Side-chain requirements for a nanobody against the toxin RelE

A protein surface that mixes hydrocarbon with charge asks two things of a binder: it must cover the nonpolar side chains closely enough to exclude water, and it must leave each nearby charge either solvated or paired. The addiction module toxin RelE poses this problem at a site where helices and strands bring leucine, isoleucine and phenylalanine together with lysine, aspartate and glutamate.

The target sequence is: MFVLKPTNQFDKDIKLMKKRSAKNINLIKDFLFKLEIDGVSGIDKKHRPHKLVGNYKDNWEAHIKPDLLIIWFEITEEKEIILLRVGTHSDLF

The starting binder, a nanobody of 122 residues, is: EVQLVESGGGVVQPGGSLRLSCAASGFTLEFYRMYWYRQAAGIERELIASINVEGNTAYVDSVKGRFTISRDNSENTMYLQMNSLRAEDTGLYYCAAGFLSGGVVPEGGLYWGQGTLVTVSS

All structures and outcomes here are computed rather than measured, so every effect on binding should be read as a prediction. Residues are numbered sequentially along each chain, without an antibody numbering scheme, and each variant is made from the best design so far.

In the starting model, the binder's first loop, CDR1, lies against the target's helices. Its Phe31 sits among target Ile14, Ile25, Ile28, Lys29 and Leu32, and its Thr28 rests on Ile14. Binder Glu30 forms salt bridges with target Lys18 and Lys29, while binder Tyr32 hydrogen-bonds to target Asp11. Val53 of CDR2 meets target Lys29 and Phe33, and framework Asn73 makes a backbone hydrogen bond with target Lys18. In CDR3, Phe99 contacts target Leu4, Pro6, Leu32 and Leu83, Leu100 covers target Leu32 and Phe33, and Gly102 makes a backbone hydrogen bond with target Glu36.

Phe99Leu/Leu100Val yields a binder that is predicted to grip the target far less firmly than the starting design. Both changes shrink CDR3 side chains that cover the nonpolar surface around target Leu32, and the variant has no reliable placement on the target. Poorer filling of that surface is a plausible cause, although this variant cannot separate the two changes.

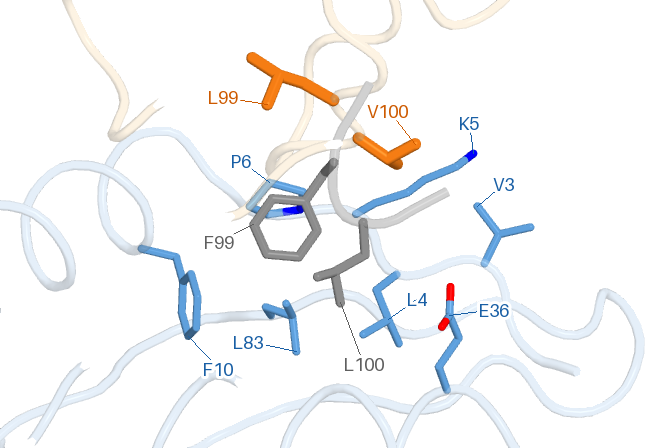
Phe99Leu/Leu100Val is laid onto the earlier pose near target Leu4, Pro6, Glu36 and Leu83, with old side chains in gray, new ones in orange and target residues in blue. Here and below, any dashes link polar atoms that lie close in one sampled model; the text goes by what most predictions agree on, which may be fewer bonds.

As a result of Phe31Leu/Tyr32Glu/Glu54Tyr/Ser101Arg, much of the predicted affinity is lost. No dependable complex emerges, so any explanation rests on the old contacts. Binder Leu31 offers the helices less surface than phenylalanine, and binder Glu32 would bring a negative charge toward target Asp11. Binder positions 54 and 101 originally only graze target Phe33 and Glu36, respectively, but their changes may also contribute.

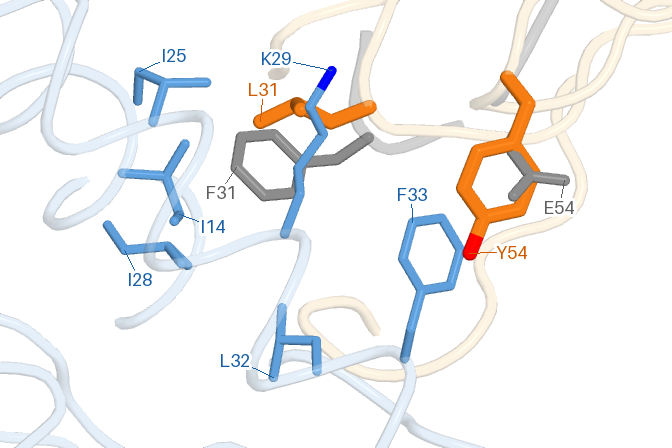
Phe31Leu and Glu54Tyr are overlaid on the earlier pose with target Ile14, Ile25, Ile28, Lys29, Leu32 and Phe33.

The predicted effect of Phe99Leu alone is to lower affinity sharply. The aromatic ring reaches target Leu4, Pro6, Leu32 and Leu83, whereas the leucine variant cannot be placed with confidence. With its starting neighbors, the loop appears to depend on that ring, and its loss would be enough to explain the result for Phe99Leu/Leu100Val.

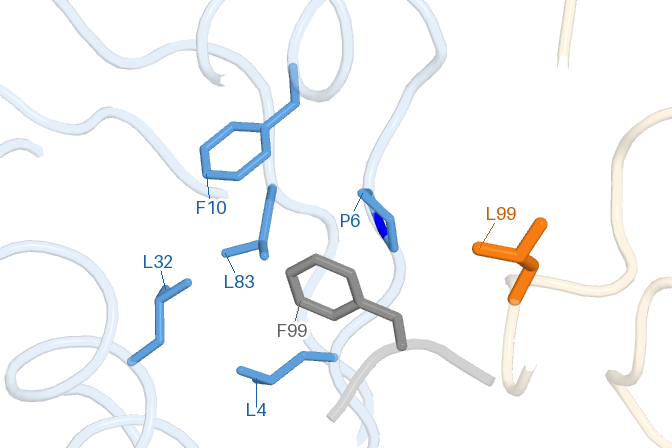
Phe99Leu is superimposed on the earlier pose among target Leu4, Pro6, Phe10, Leu32 and Leu83.

Glu54Arg/Ala58Lys/Phe99Ala/Leu110Gly in the binder is expected to lower affinity greatly. Of the replaced residues, only Phe99 has substantial contact with the target, and alanine leaves just a methyl group in its place. That loss is the likeliest reason the model finds no settled complex, though a glycine at 110 could also loosen CDR3.

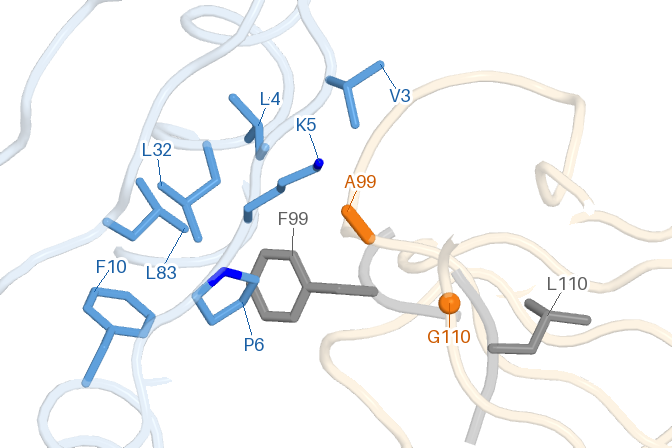
Phe99Ala and Leu110Gly are shown with target Val3, Leu4, Lys5, Pro6 and Leu83.

Given Leu100Ala, the variant is expected to fall far short of the starting design in binding. Leucine covers target Leu32 and Phe33, and with alanine the binding arrangement becomes uncertain. Because this change stands alone, it shows that position 100 matters in its own right, probably by burying nonpolar surface beyond the reach of a methyl group.

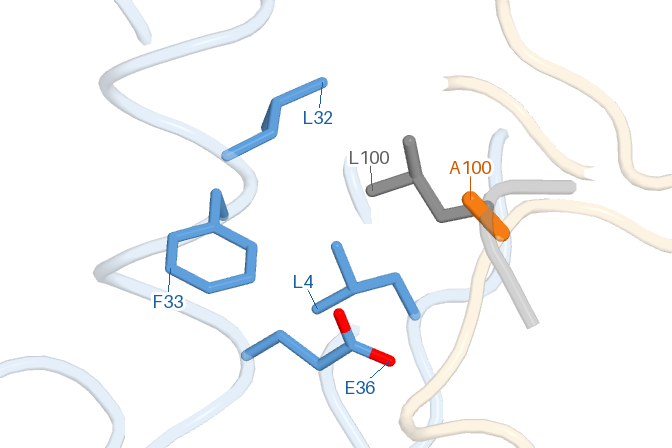
Leu100Ala appears beside target Leu4, Leu32, Phe33 and Glu36.

Under Tyr32Lys, predicted affinity goes down steeply. Lysine might seem a natural partner for target Asp11, to which the tyrosine hydrogen-bonds, yet no convincing complex results. The rigid ring may hold its hydroxyl in position, or support the loop, in a way that a flexible charged chain cannot.

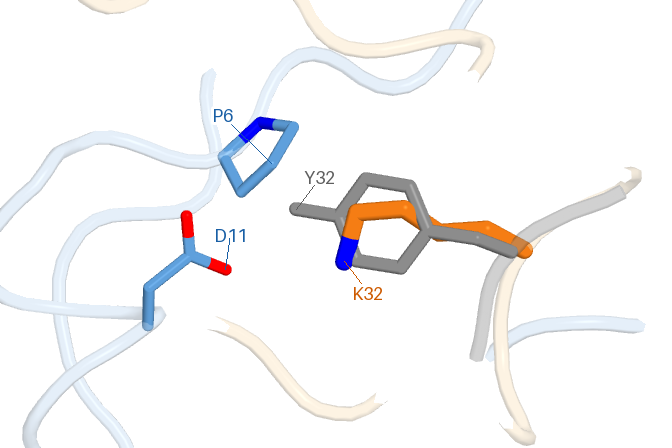
Tyr32Lys is laid onto the earlier pose next to target Pro6 and Asp11.

Ala58Lys yields a binder that is predicted to grip the target more firmly than the starting design. Neither residue at this CDR2 position makes a persistent contact with the target, so the contacts do not explain the gain. Lys58 is carried forward in what is now the best design so far.

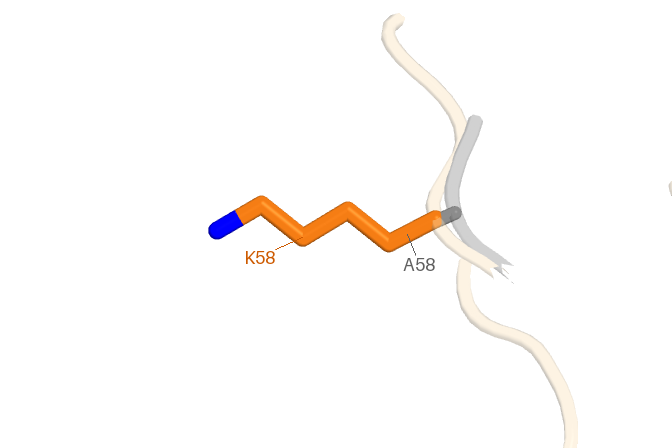
Ala58Lys is shown with no target residue close enough to be drawn.

As a result of Asn56Gly/Phe99Leu/Val104Tyr/Gly108Asp, predicted affinity is lost. Binder Leu99 keeps target Leu4, Pro6 and Leu83 but no longer reaches Leu32. Binder positions 56 and 104 have no lasting contact, Asp108 only brushes target Lys5, and a new hydrogen bond from binder Tyr111 to target Asp11 does not make up the difference. Losing the ring may again be costly in this setting, and none of the changes is kept.

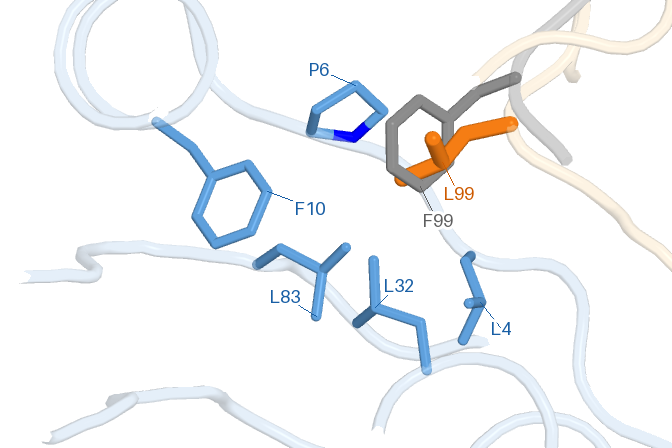
Phe99Leu is drawn among target Leu4, Pro6, Phe10, Leu32 and Leu83.

What Gly26Glu/Thr28Val/Phe99Ile/Leu100Tyr does in the model is lower affinity severely. The variant has no trustworthy placement. Both nonpolar anchors of CDR3 change shape at once, and binder Glu26 introduces an acid where glycine lightly touches target Asp11. Either could be responsible, and the effect of valine replacing threonine against target Ile14 cannot be read separately.

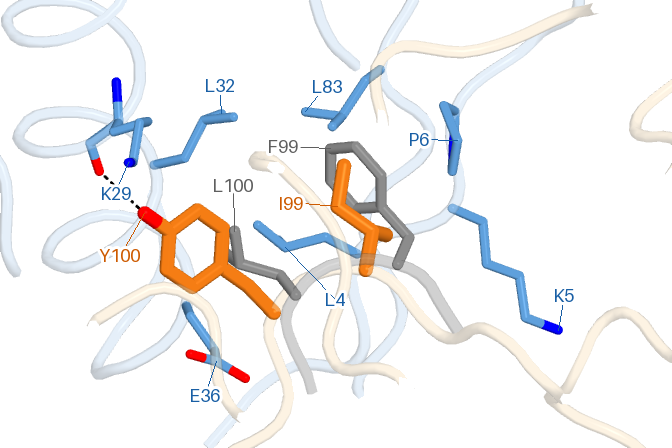
Leu100Tyr and Phe99Ile are shown with target Leu4, Pro6, Lys29, Leu32, Glu36 and Leu83.

Thr28Ile/Phe31Gln/Tyr32Asn/Leu100Trp in the binder is expected to lower affinity by a wide margin. With no well-defined complex to inspect, several causes remain possible. Binder Gln31 would put a polar amide among the target's isoleucines, Asn32 may be too short to reach target Asp11, and Trp100 may crowd target Leu32 and Phe33.

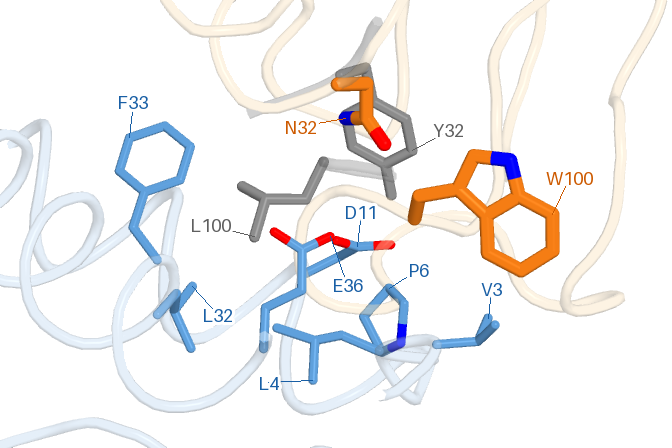
Leu100Trp and Tyr32Asn are overlaid on the earlier pose near target Asp11, Leu32, Phe33 and Glu36.

Given Glu30Thr/Tyr32Thr/Val53Tyr/Ser101Gly, the variant is expected to bind far more weakly than the best design so far. Its position on the target is unresolved. Threonine at 30 cannot form the salt bridges to target Lys18 and Lys29, and at 32 it probably falls short of target Asp11. The added bulk of binder Tyr53 beside target Lys29 and Phe33 may compound these losses.

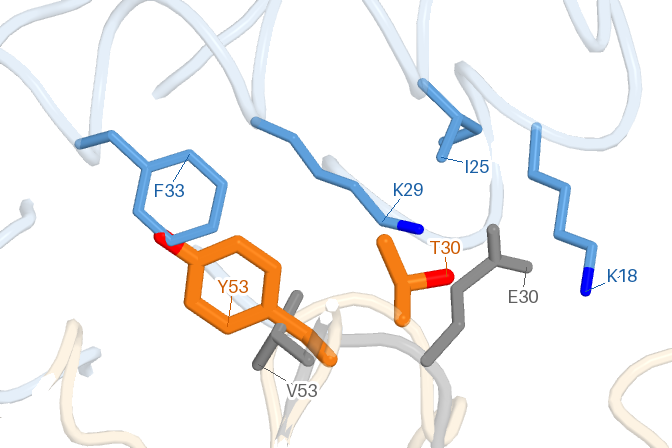
Glu30Thr and Val53Tyr are superimposed on the earlier pose with target Lys18, Ile25, Lys29 and Phe33.

Under Glu54Arg/Gly109Tyr, predicted affinity goes up. Where glycine has no stable contact, binder Tyr109 lies against target Val3 and Lys5 and hydrogen-bonds to target Glu80, extending the interface across the strands. Binder Arg54 rests on target Phe33, as the glutamate does in the preceding design, and binder Leu100 gains contact with target Lys29. The tyrosine is the more evident source of improvement, but it is not tested alone. Both changes are carried forward.

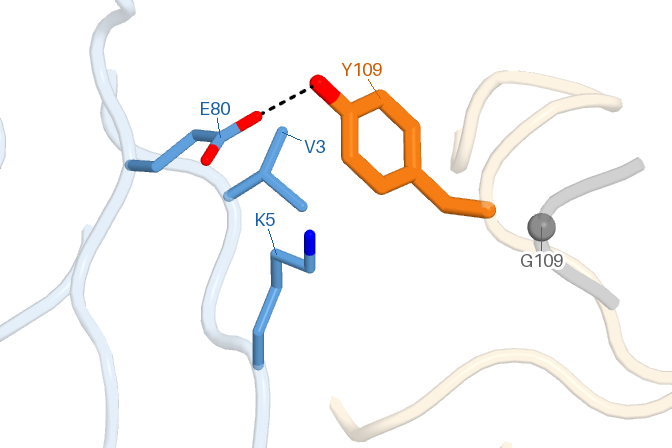
Gly109Tyr appears with target Val3, Lys5 and Glu80.

Phe27Trp/Glu30Asp/Phe99Asp/Gly102Phe yields a binder predicted to hold the target far less firmly than the best design so far. No reliable complex is found. Binder Asp99 would bury a charge against target Leu4, Pro6 and Leu83, while Asp30 has less reach toward the target's lysines. The larger side chains at 27 and 102 could also disturb contacts with target Asp11 and Glu36, respectively.

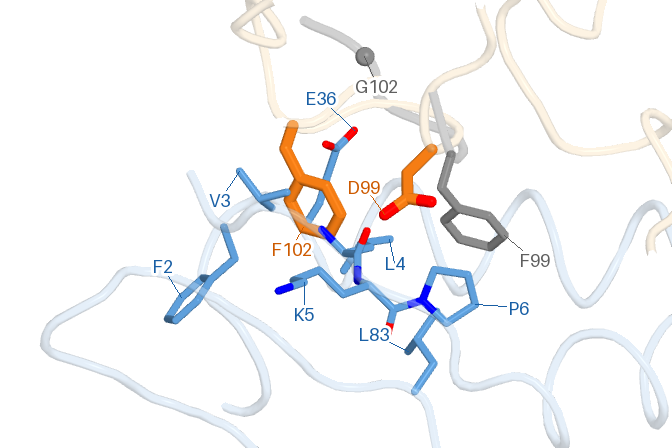
Phe99Asp and Gly102Phe are laid onto the earlier pose near target Phe2, Leu4, Pro6, Glu36 and Leu83.

As a result of Phe99Met/Leu100Ile, predicted affinity is gained. Binder Met99 retains target Leu4, Pro6 and Leu83 and exchanges Leu32 for Phe10. Binder Ile100 retains target Leu32 and Phe33 and exchanges Lys29 for Leu4. The hydrogen bond between binder Ser101 and target Glu36 now involves the backbone, and binder Tyr111 gains one to target Asp11. An aromatic ring at 99 is therefore dispensable here, perhaps because flexible methionine and branched isoleucine fit the surface well together. Both are retained.

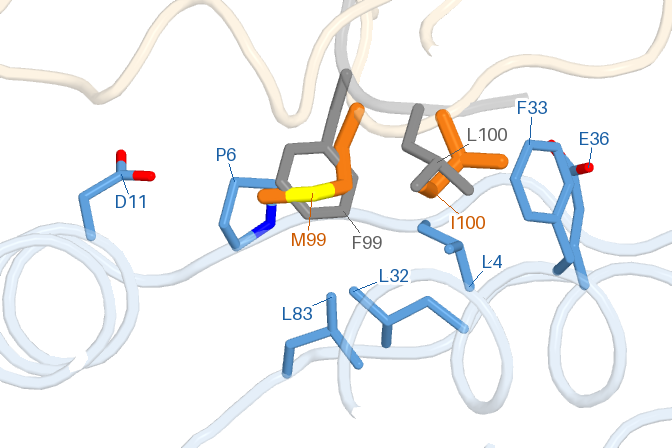
Phe99Met/Leu100Ile is shown with target Leu4, Pro6, Leu32, Phe33, Glu36 and Leu83.

The computed effect of Ser101Thr/Tyr111Phe is a large drop in affinity. Although both changes are conservative, the variant lacks a credible placement. Phenylalanine has no hydroxyl to offer target Asp11, and the branched threonine may distort the backbone that bonds to target Glu36. Which of these matters more is unknown.

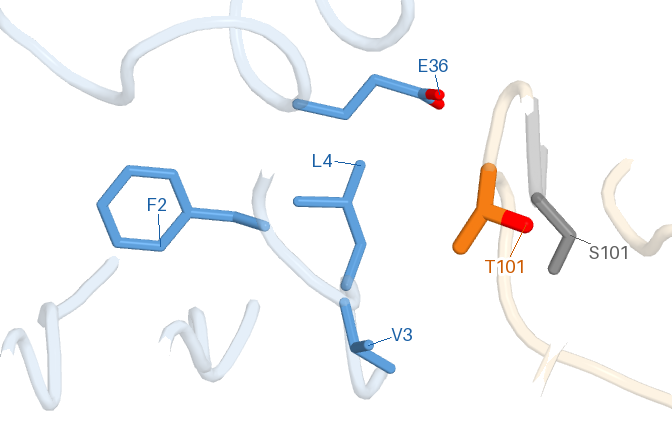
Ser101Thr is drawn beside target Phe2, Val3, Leu4 and Glu36.

Thr28Val/Asn52Ser/Met99Leu/Val104Tyr in the binder is expected to raise affinity. Binder Val28 keeps target Ile14 and adds Lys15 and Lys18, plausibly because a methyl group suits the hydrocarbon stems of these lysines better than a hydroxyl does. Binder Leu99 holds target Leu4, Pro6 and Leu83 but gives up Phe10, and binder Ile100 adds contact with target Glu36. Positions 52 and 104 make no sustained contact before or after, and all four changes are carried forward. Leucine at 99, so damaging in the starting design, may be tolerated now that binder Ile100 and Tyr109 also engage the strands, but nothing shows that it is itself better than methionine.

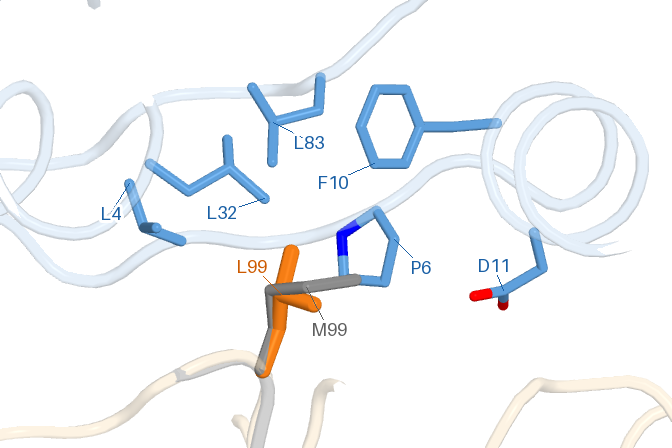
Met99Leu appears among target Leu4, Pro6, Phe10, Asp11, Leu32 and Leu83.

Given Val28Arg/Glu30Lys/Leu99Tyr/Gly102Asn, the variant is expected to fall far below the best design so far in binding. The model cannot settle on a complex. Binder Arg28 and Lys30 would face target Lys15, Lys18 and Lys29, probably turning attraction into repulsion. Binder Tyr99 would also bring a hydroxyl to a nonpolar patch, and Asn102 may alter the backbone beside target Glu36.

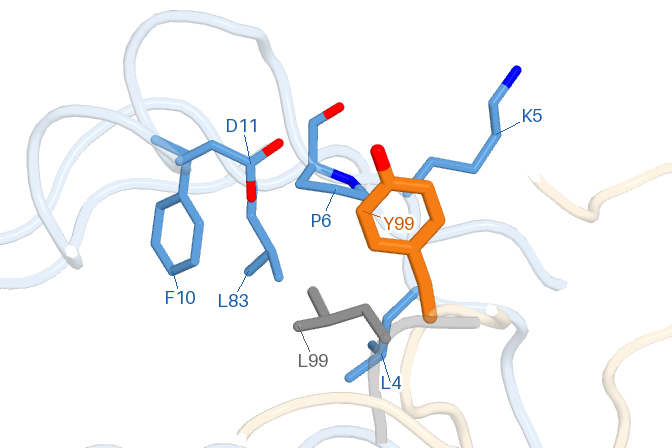
Leu99Tyr is overlaid on the earlier pose with target Leu4, Pro6, Phe10, Asp11 and Leu83.

The best design overall carries Thr28Val/Asn52Ser/Glu54Arg/Ala58Lys/Phe99Leu/Leu100Ile/Val104Tyr/Gly109Tyr. Its interface is modelled with confidence, and it is predicted to bind far better than the starting design.

Its sequence is: EVQLVESGGGVVQPGGSLRLSCAASGFVLEFYRMYWYRQAAGIERELIASISVRGNTKYVDSVKGRFTISRDNSENTMYLQMNSLRAEDTGLYYCAAGLISGGYVPEGYLYWGQGTLVTVSS

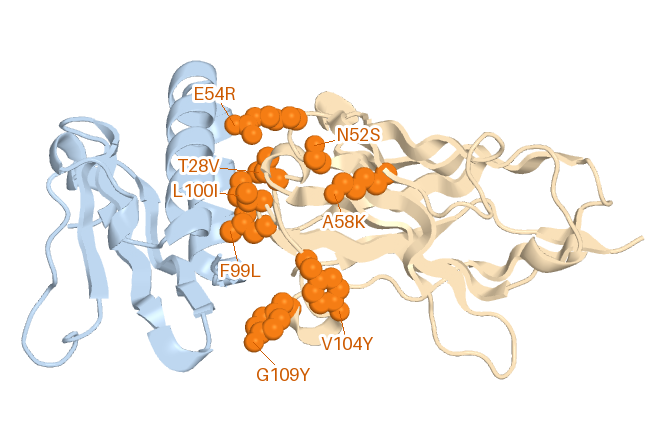
The whole final complex is shown with the target in pale blue, the binder in pale orange and the side chains that differ from the start as orange spheres.

For this face of RelE, the predictions favor a nonpolar center built from binder positions 31, 99 and 100. Phenylalanine at 31 fits against the helices, and leucine or isoleucine at 100 covers target Leu32 and Phe33. Position 99 needs a sizeable hydrophobic side chain against target Leu4, Pro6 and Leu83, with the choice depending on context: phenylalanine serves in the starting loop, whereas methionine and leucine appear in improved designs only alongside Ile100 and Tyr109. Valine at 28 and tyrosine at 109 widen the interface, although each arrives with other changes, and lysine at 58 is favored for reasons the contacts do not reveal.

Around that center, the predictions favor matched polar partners on the binder: glutamate at 30 for target Lys18 and Lys29, tyrosines at 32 and 111 for target Asp11, and serine and glycine at 101 and 102 for backbone bonds with target Glu36. Single changes argue against alanine at 100, lysine at 32 and leucine at 99 in the otherwise unaltered binder. Combined changes suggest, less directly, avoiding very small or polar residues in the center, positive charge opposite the target's lysines and negative charge beside its Asp11.